User: Which surface of the HesB-like protein from Eubacteriales does this 69-residue minibinder cover?

Target: MAAFSMSDLAYKEFKLFLLHNNVVADTIRINLAGIGCGGPSFNLVIDEPKNNDEAVKIGNMIFLIDKDLVAEFGGFVLKSAEETGLDSFSLEPLFKGDYGDGCSTCSGCH

Starting binder: SLSKIITLENDKAKIIAFINPAEGGGFNVLIFQLPFKKSLKEEKDRKEFERLYNEVVREVEEKIKEAQQ

In silico complex, binder last:
């Protein structure tokens, strides 16, 4: 399985999203932003390759993920709104956690 | 709709957070950081960016709390 993937539809929608937001970069990193009340949060940022990266080319873009992050979450799939039936993009790890009861007592998600 | 989108921007940056219900419960949060063409190498621009990012994170946390009520 690839460390990062998306369908042709998701790629087209993502490229349009980048175009509409005047993004000119071709290399995007996936980071863990934190683990909070509802589960993990991820960032997409513009970055350059580093030593411990998995680099995945999709179309003319390169996606960077730390190998340790790939091992922890099994990889990632970016889905478009049409694929999820939701109103927005979703980045989904392949390994799912159990966060079903929520966390009303999570103190600021250290 | 169970999903939320939060967008905050200034003249130097745009930050978009996507909040979606997660398989297995909870929420998937994806935060996309979109610096405009201007470089963020200057300290003042990075400080403004950090202030914007912190505001987005605060709004994300509030939306998650509202959705869990």
């Amino acid at each position: 399985m690839a460390a990062f993937s998306m369908s042709d539809l998701a790629y087209k929608e993502f490229k349009l999203f980048l175009l509409h937001n005047n993004v000119v970069a071709d290399t995007i990193r996936i980071n863990l932003a934190g683990i909070g009340c509802g589960g993990p949060s991820f960032n997409l940022v513009i970055d350059e390759p580093k030593n411990n990266d998995e680099a995945v080319k999709i179309g003319n873009m390169i996606f960077l993920i730390d190998k340790d992050l790939v091992a922890e979450f099994g990889g990632f799939v970016l889905k478009s709104a049409e694929e999820t039936g939701l109103d927005s993009f979703s980045l989904e790890p392949l390994f799912k956690g159990d966060y079903g009861d929520g966390c009303s007592t999570c103190s600021g998600c250290h | 709709s169970l999903s939320k989108i939060i967008t905050l921007e200034n003249d130097k940056a745009k930050i978009i957070a996507f909040i979606n219900p997660a398989e297995g419960g909870g929420f998937n949060v994806l935060i996309f950081q979109l610096p405009f063409k201007k470089s963020l190498k200057e300290e003042k621009d990075r400080k403004e960016f950090e202030r914007l990012y912190n505001e987005v994170v605060r709004e994300v946390e509030e939306k998650i709390k509202e959705a869990q009520q």

Advisor: It covers an exposed strand edge and a neighboring hydrophobic patch. The binder's third strand makes backbone hydrogen bonds with target G38, F42 and L44, while its side chains and those of the second strand reach the target helix bearing F17 and N21 and the target loop from L86 to F89. All structures and binding effects here, however believable, are computed rather than measured.

User: Call the best design so far the template, with each candidate built on it. What does K14V+F27Q+F36P do?

Advisor: It is predicted to bind far worse. In the template, binder K14 hydrogen-bonds to target N21, binder F27 pairs its backbone with target G38, and binder F36 sits in a loop without lasting contact. The candidate has no reliable placement, and no single mutation can be blamed.

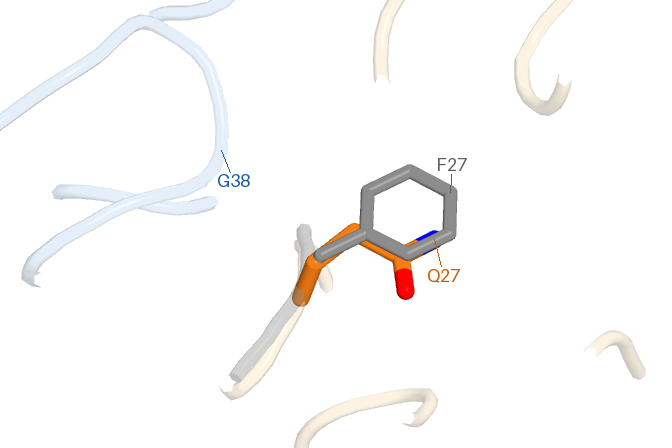
F27Q beside target G38, with the old side chain gray, the new one orange and the target blue. Throughout, dashed lines are the polar contacts of just the one model drawn; the text goes by what most predictions agree on, which may be fewer bonds.

User: And G25L?

Advisor: This mutation is predicted to diminish binding sharply. The third-strand glycine only grazes target Y99 and G100, and with leucine the binding arrangement becomes uncertain. The position may need glycine's small size or flexibility.

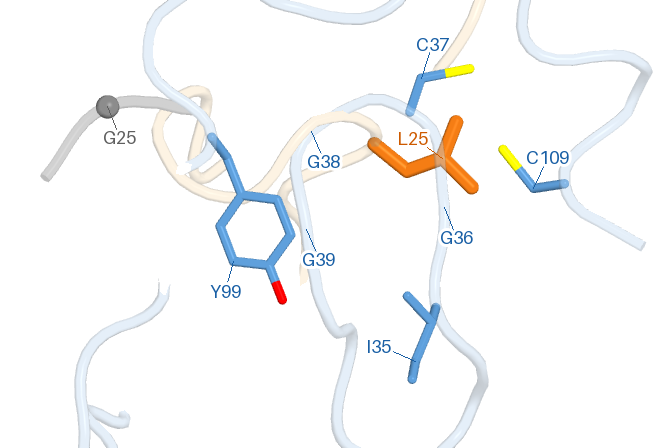
G25L, overlaid on the template's pose, near target I35 to G39 and Y99.

User: What about Q33E+L34N+Q68L?

Advisor: Predicted binding is about unchanged. Binder E33 keeps the backbone bond to target L44 and adds a hydrogen bond to target N43, while binder Y53 loses its own. Binder N34 trades packing against target N21 and V23 for a bond to the former's backbone, and binder L68 finds no steady partner. Gains and losses may cancel, and the template stays.

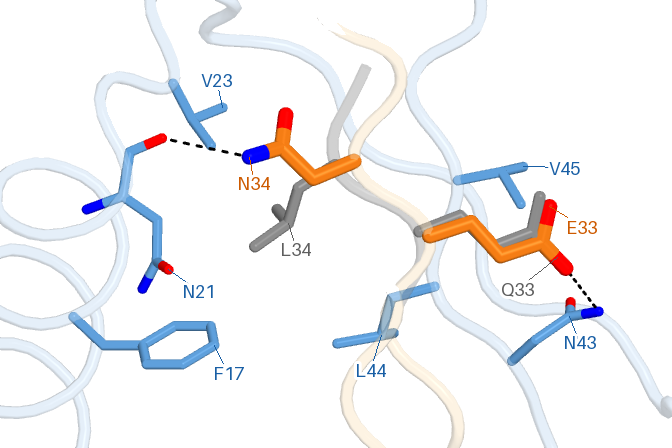
Q33E+L34N with target N21, V23, N43, L44 and V45.

User: How does F27Q+V29L+E61N fare?

Advisor: It is predicted to bind much worse, with no dependable pose. Binder V29 normally rests against target S41 and pairs with target F42, whereas binder E61, in the helix, has no regular contact. The two strand mutations are therefore the likelier culprits.

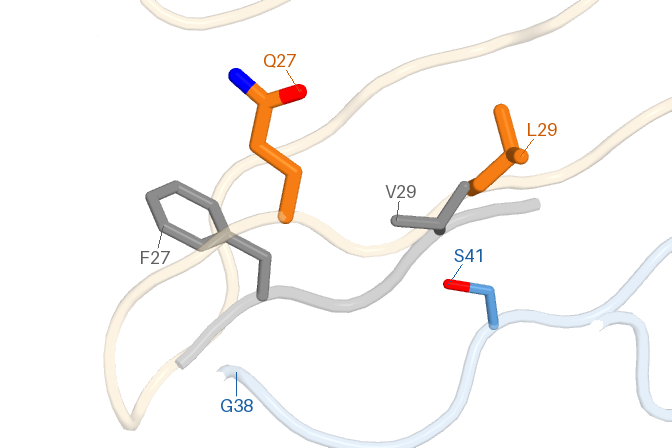
F27Q+V29L beside target G38 and S41.

User: F27L+N28L+I31R?

Advisor: These are predicted to diminish binding severely. Binder N28 skims target S90 to P93, and binder F27 and I31 supply backbone pairing. The candidate cannot be placed with confidence, perhaps because changing so much of the third strand unsettles that pairing.

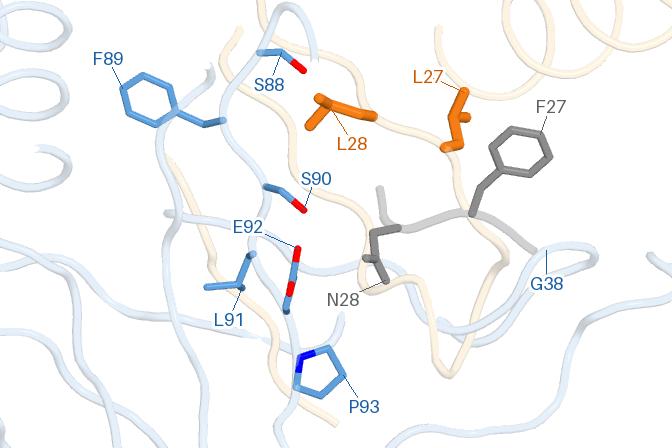
F27L+N28L, overlaid on the template's pose, near target G38 and S88 to P93.

User: What happens with F32Q+Q33Y?

Advisor: The candidate is predicted to bind far worse, and its position is unresolved. Binder F32 normally nestles among target F14, F17, L18 and L44. Polar glutamine probably suits that greasy patch poorly, though Q33Y could contribute.

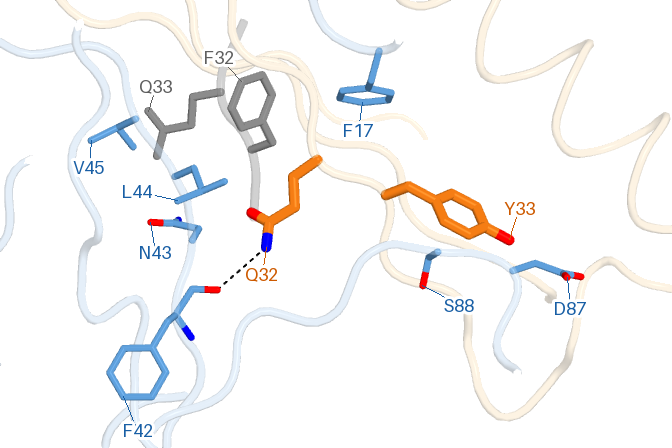
F32Q+Q33Y with target F17 and F42 to V45.

User: And F18M?

Advisor: It is predicted to bind about equally well, so it is not kept. On the second strand, methionine touches the same target residues as phenylalanine, F17, S88 and F89, with a flexible hydrophobic chain replacing the ring.

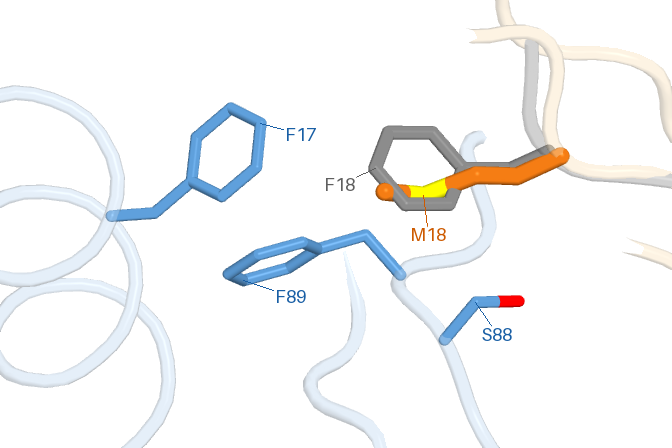
F18M against target F17, S88 and F89.

User: What about F18M+K37E+Q68L?

Advisor: This combination is predicted to bind better and becomes the template. Binder M18 keeps the same partners, and binder E37, in a loop, has no steady ones. On the binder's helix, Q68 only brushes target G102 and C103, whereas L68 settles against target C37. That hydrophobic contact may help, but Q68L is not isolated here and makes no such contact alongside Q33E+L34N.

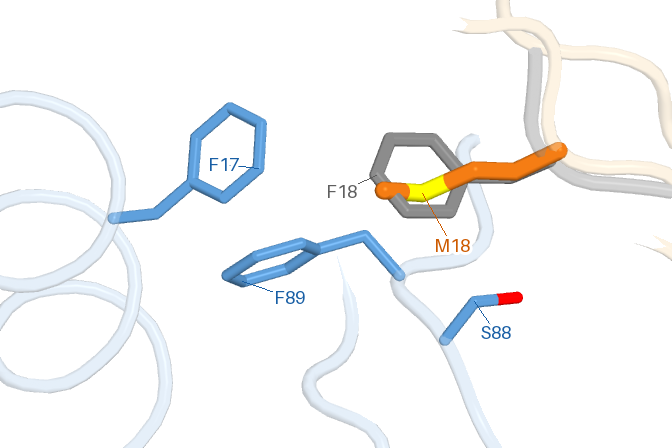
F18M in this combination, with target F17, S88 and F89.

User: What does L34I do?

Advisor: It is predicted to boost binding and is carried forward. Isoleucine still lies against target N21 and V23, while nearby binder F32 gains contact with target L18 and V23 and leaves target F14. Side chains branched near the backbone favor strands, so isoleucine may steady this end of the third strand.

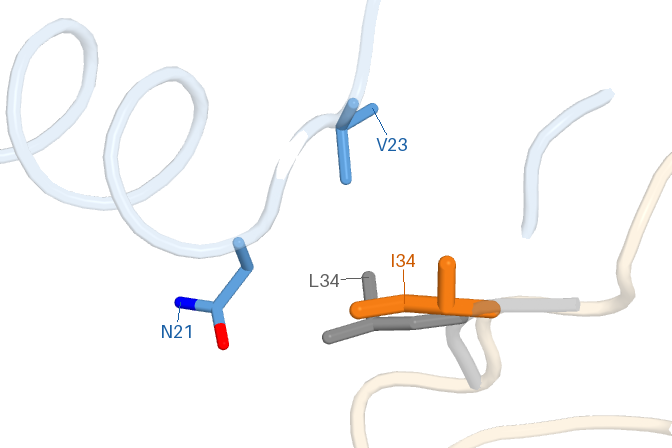
L34I beside target N21 and V23.

User: How about I16Y+N20E?

Advisor: The pair is predicted to bind much worse. Binder Y16 gains a hydrogen bond to target N21, but binder K14 loses one there. Binder E20 still bonds to target S88 but gives up asparagine's bond to the target F89 backbone. A longer, charged side chain may fit this loop badly, though either mutation could be responsible.

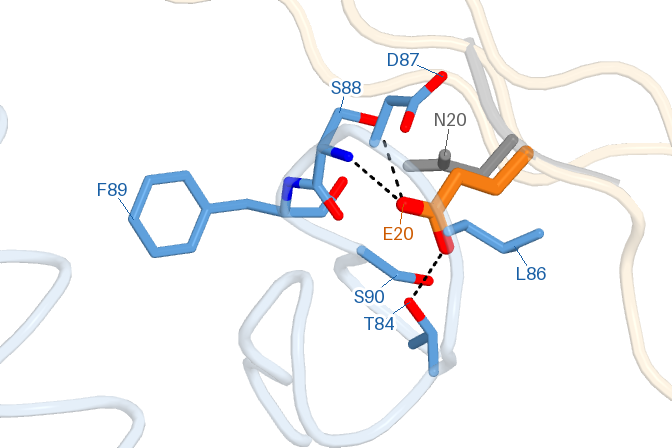
N20E with target T84 and L86 to S90.

User: I19L+F27L+N28Y?

Advisor: Together they are predicted to diminish binding greatly. Binder position 19 has no steady contact either way, and binder L27 retains the backbone bond to target G38. Binder N28 hydrogen-bonds to target S90 in this template, while tyrosine instead leans on target E92 and P93. Losing that bond or the binder's F27 ring may be costly.

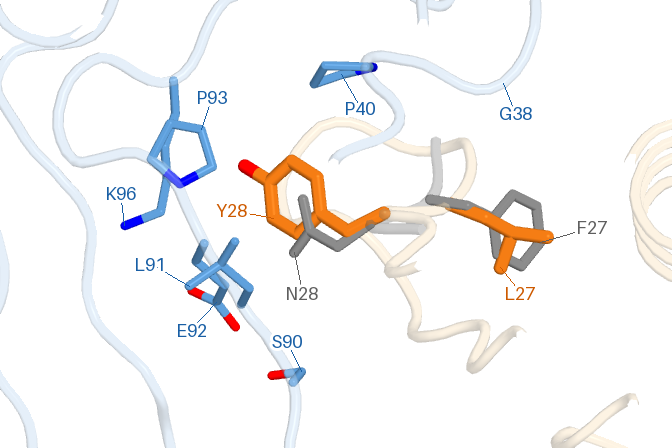
F27L+N28Y near target G38, P40 and S90 to P93.

User: And N20Q+N28Y?

Advisor: This candidate is predicted to bind worse. Binder Q20 holds target S88 but loses the bond to the target F89 backbone. Binder Y28 again lacks the bond to target S90, although it makes one to target K96. Glutamine is as long as glutamate but neutral, hinting that length matters at binder position 20, though N28Y clouds the comparison.

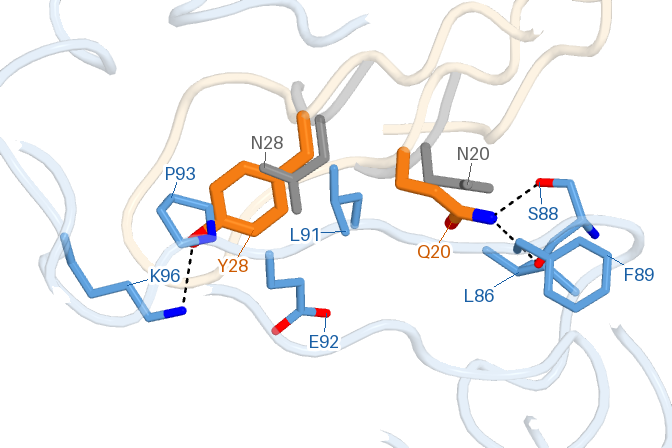
N20Q+N28Y with target S88, F89, E92, P93 and K96.

User: What comes of I16M+I31Y?

Advisor: It is predicted to bind far worse. Binder M16 stays against target F17. Binder Y31 keeps its backbone pairing and spreads over target A33, S41 and N43, while binder Q33 and Y53 lose their hydrogen bonds to target N43. The bulky ring may disturb that polar network.

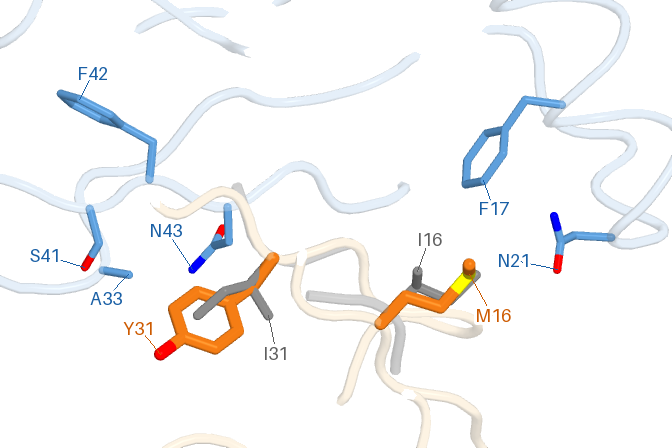
I16M+I31Y with target F17, A33, S41 and N43.

User: D11K+K63Y?

Advisor: These mutations are predicted to boost binding, giving a new template. Neither the loop position nor the helix position contacts the target steadily, before or after. Elsewhere, binder N20 gains hydrogen bonds to target S90 and the target S88 backbone, while binder N28 loses its bond to target S90. The contacts do not explain how the mutations produce the benefit.

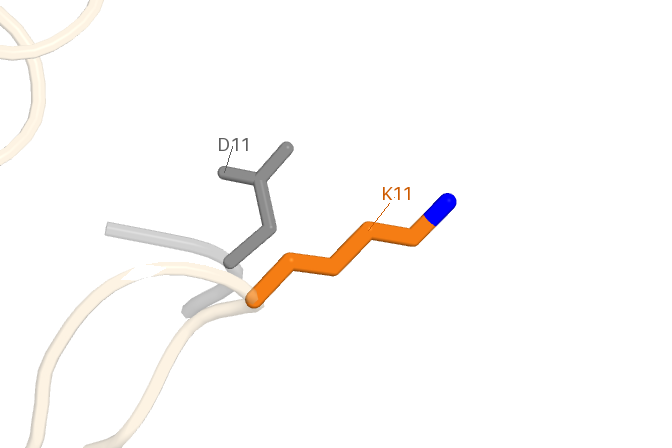
D11K, with no target residue close enough to draw.

User: How does I31Y+L68K do?

Advisor: It is predicted to bind much worse. Binder Y31 again presses on target A33 and N43, and binder K68 scarcely reaches target C37. The backbone bond between binder F27 and target G38 also disappears. Both candidates carrying I31Y fare badly, but neither tests it alone.

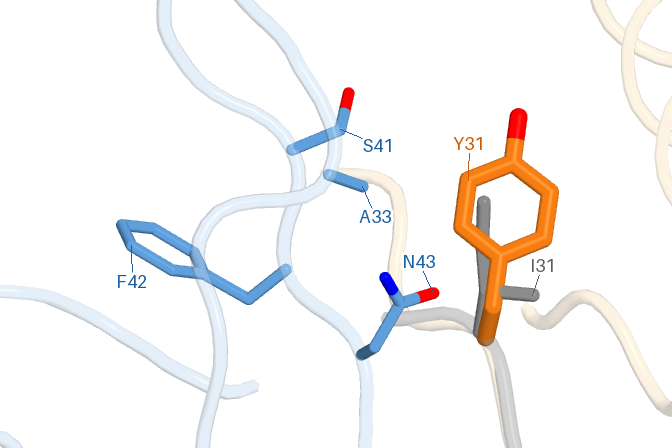
I31Y among target A33, S41, F42 and N43.

User: What about M18F?

Advisor: The reversal is predicted to diminish binding sharply. Phenylalanine touches the same target F17, S88 and F89, but binder N20 loses its newly gained hydrogen bonds. Since the opposite swap is neutral in the starting design, the preference seems to depend on context. Methionine's flexibility may let this template sit better against the target loop.

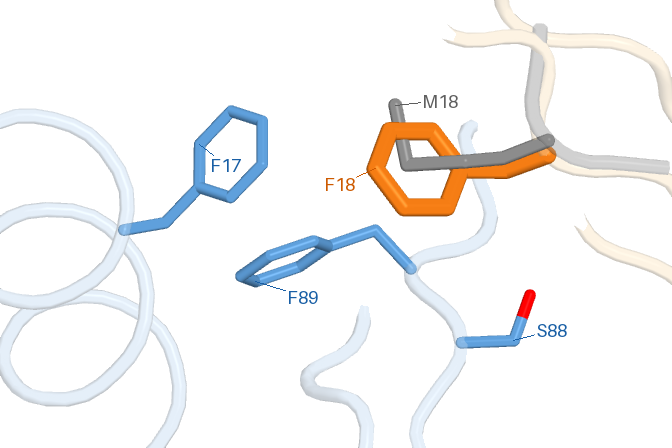
M18F against target F17, S88 and F89.

User: And Y53S?

Advisor: With serine, the design is predicted to bind worse. Tyrosine extends from the binder's helix to touch and hydrogen-bond with target N43. Serine keeps a hydroxyl but appears too short to reach, and binder Q33 loses its bond to that residue too.

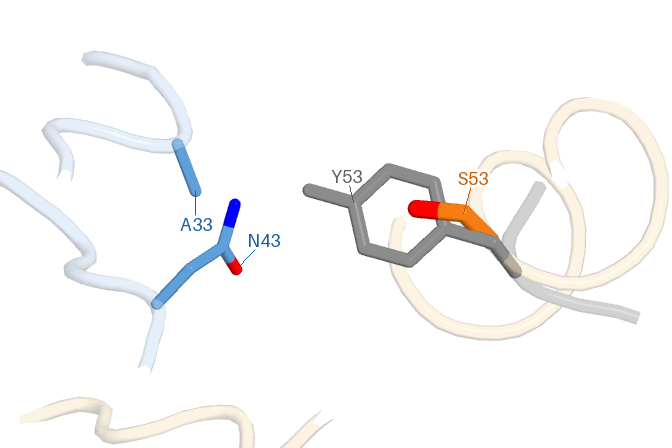
Y53S near target A33 and N43.

User: What does L68H do?

Advisor: It is predicted to bind far worse. Histidine only skims target C37 and G38, whereas leucine sits against that cysteine, and binder N20 loses its bond to target S90. A more polar ring is probably a poor substitute at this hydrophobic contact.

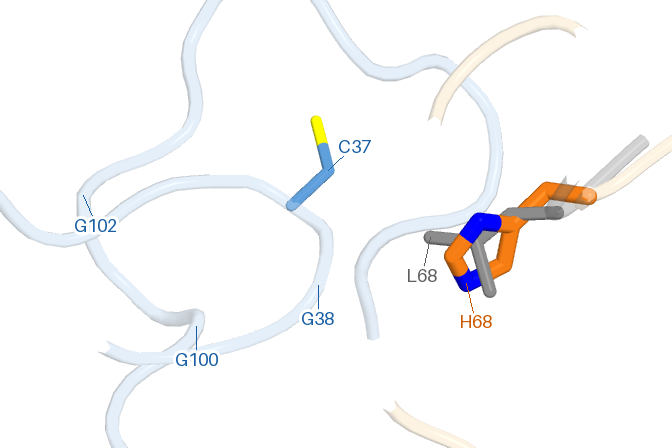
L68H with target C37, G38, G100 and G102.

User: Which design is best overall?

Advisor: The one carrying D11K+F18M+L34I+K37E+K63Y+Q68L. It is predicted to bind far better than the start, with a confidently modelled interface.

Its sequence: SLSKIITLENKKAKIIAMINPAEGGGFNVLIFQIPFEKSLKEEKDRKEFERLYNEVVREVEEYIKEALQ

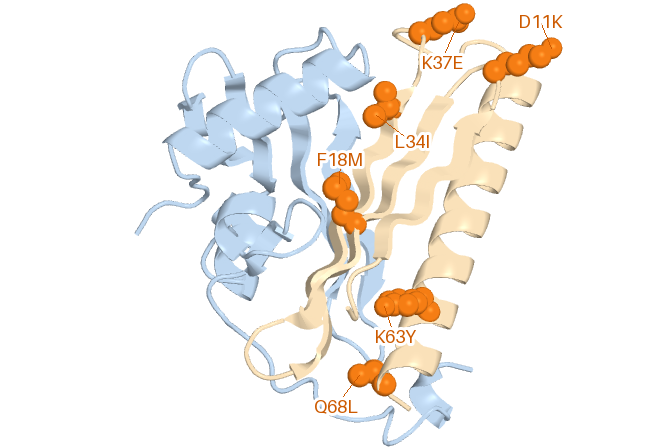
The whole complex, with the target pale blue, the binder pale orange and side chains that differ from the start as orange spheres.

User: What does this target want from a binder?

Advisor: The predictions favor a strand that pairs with target G38, F42 and L44 through binder F27, V29, I31 and Q33. Hydrophobic side chains cover the adjoining patch: binder I16, L30 and aromatic F32, with branched I34 and, in the improved background, flexible M18. Around these, they favor short, polar binder N20 at the target S88 loop, long binder Y53 reaching target N43, and nonpolar binder L68 against target C37.

On the binder, they disfavor leucine in place of G25, a short side chain at 53 and histidine at 68. With less certainty, because the mutations come in groups, they also argue against replacing F27 or N28, lengthening N20, putting bulky residues at 31 or making 32 polar. Extra contacts are no assurance of better predicted binding when existing hydrogen bonds are lost.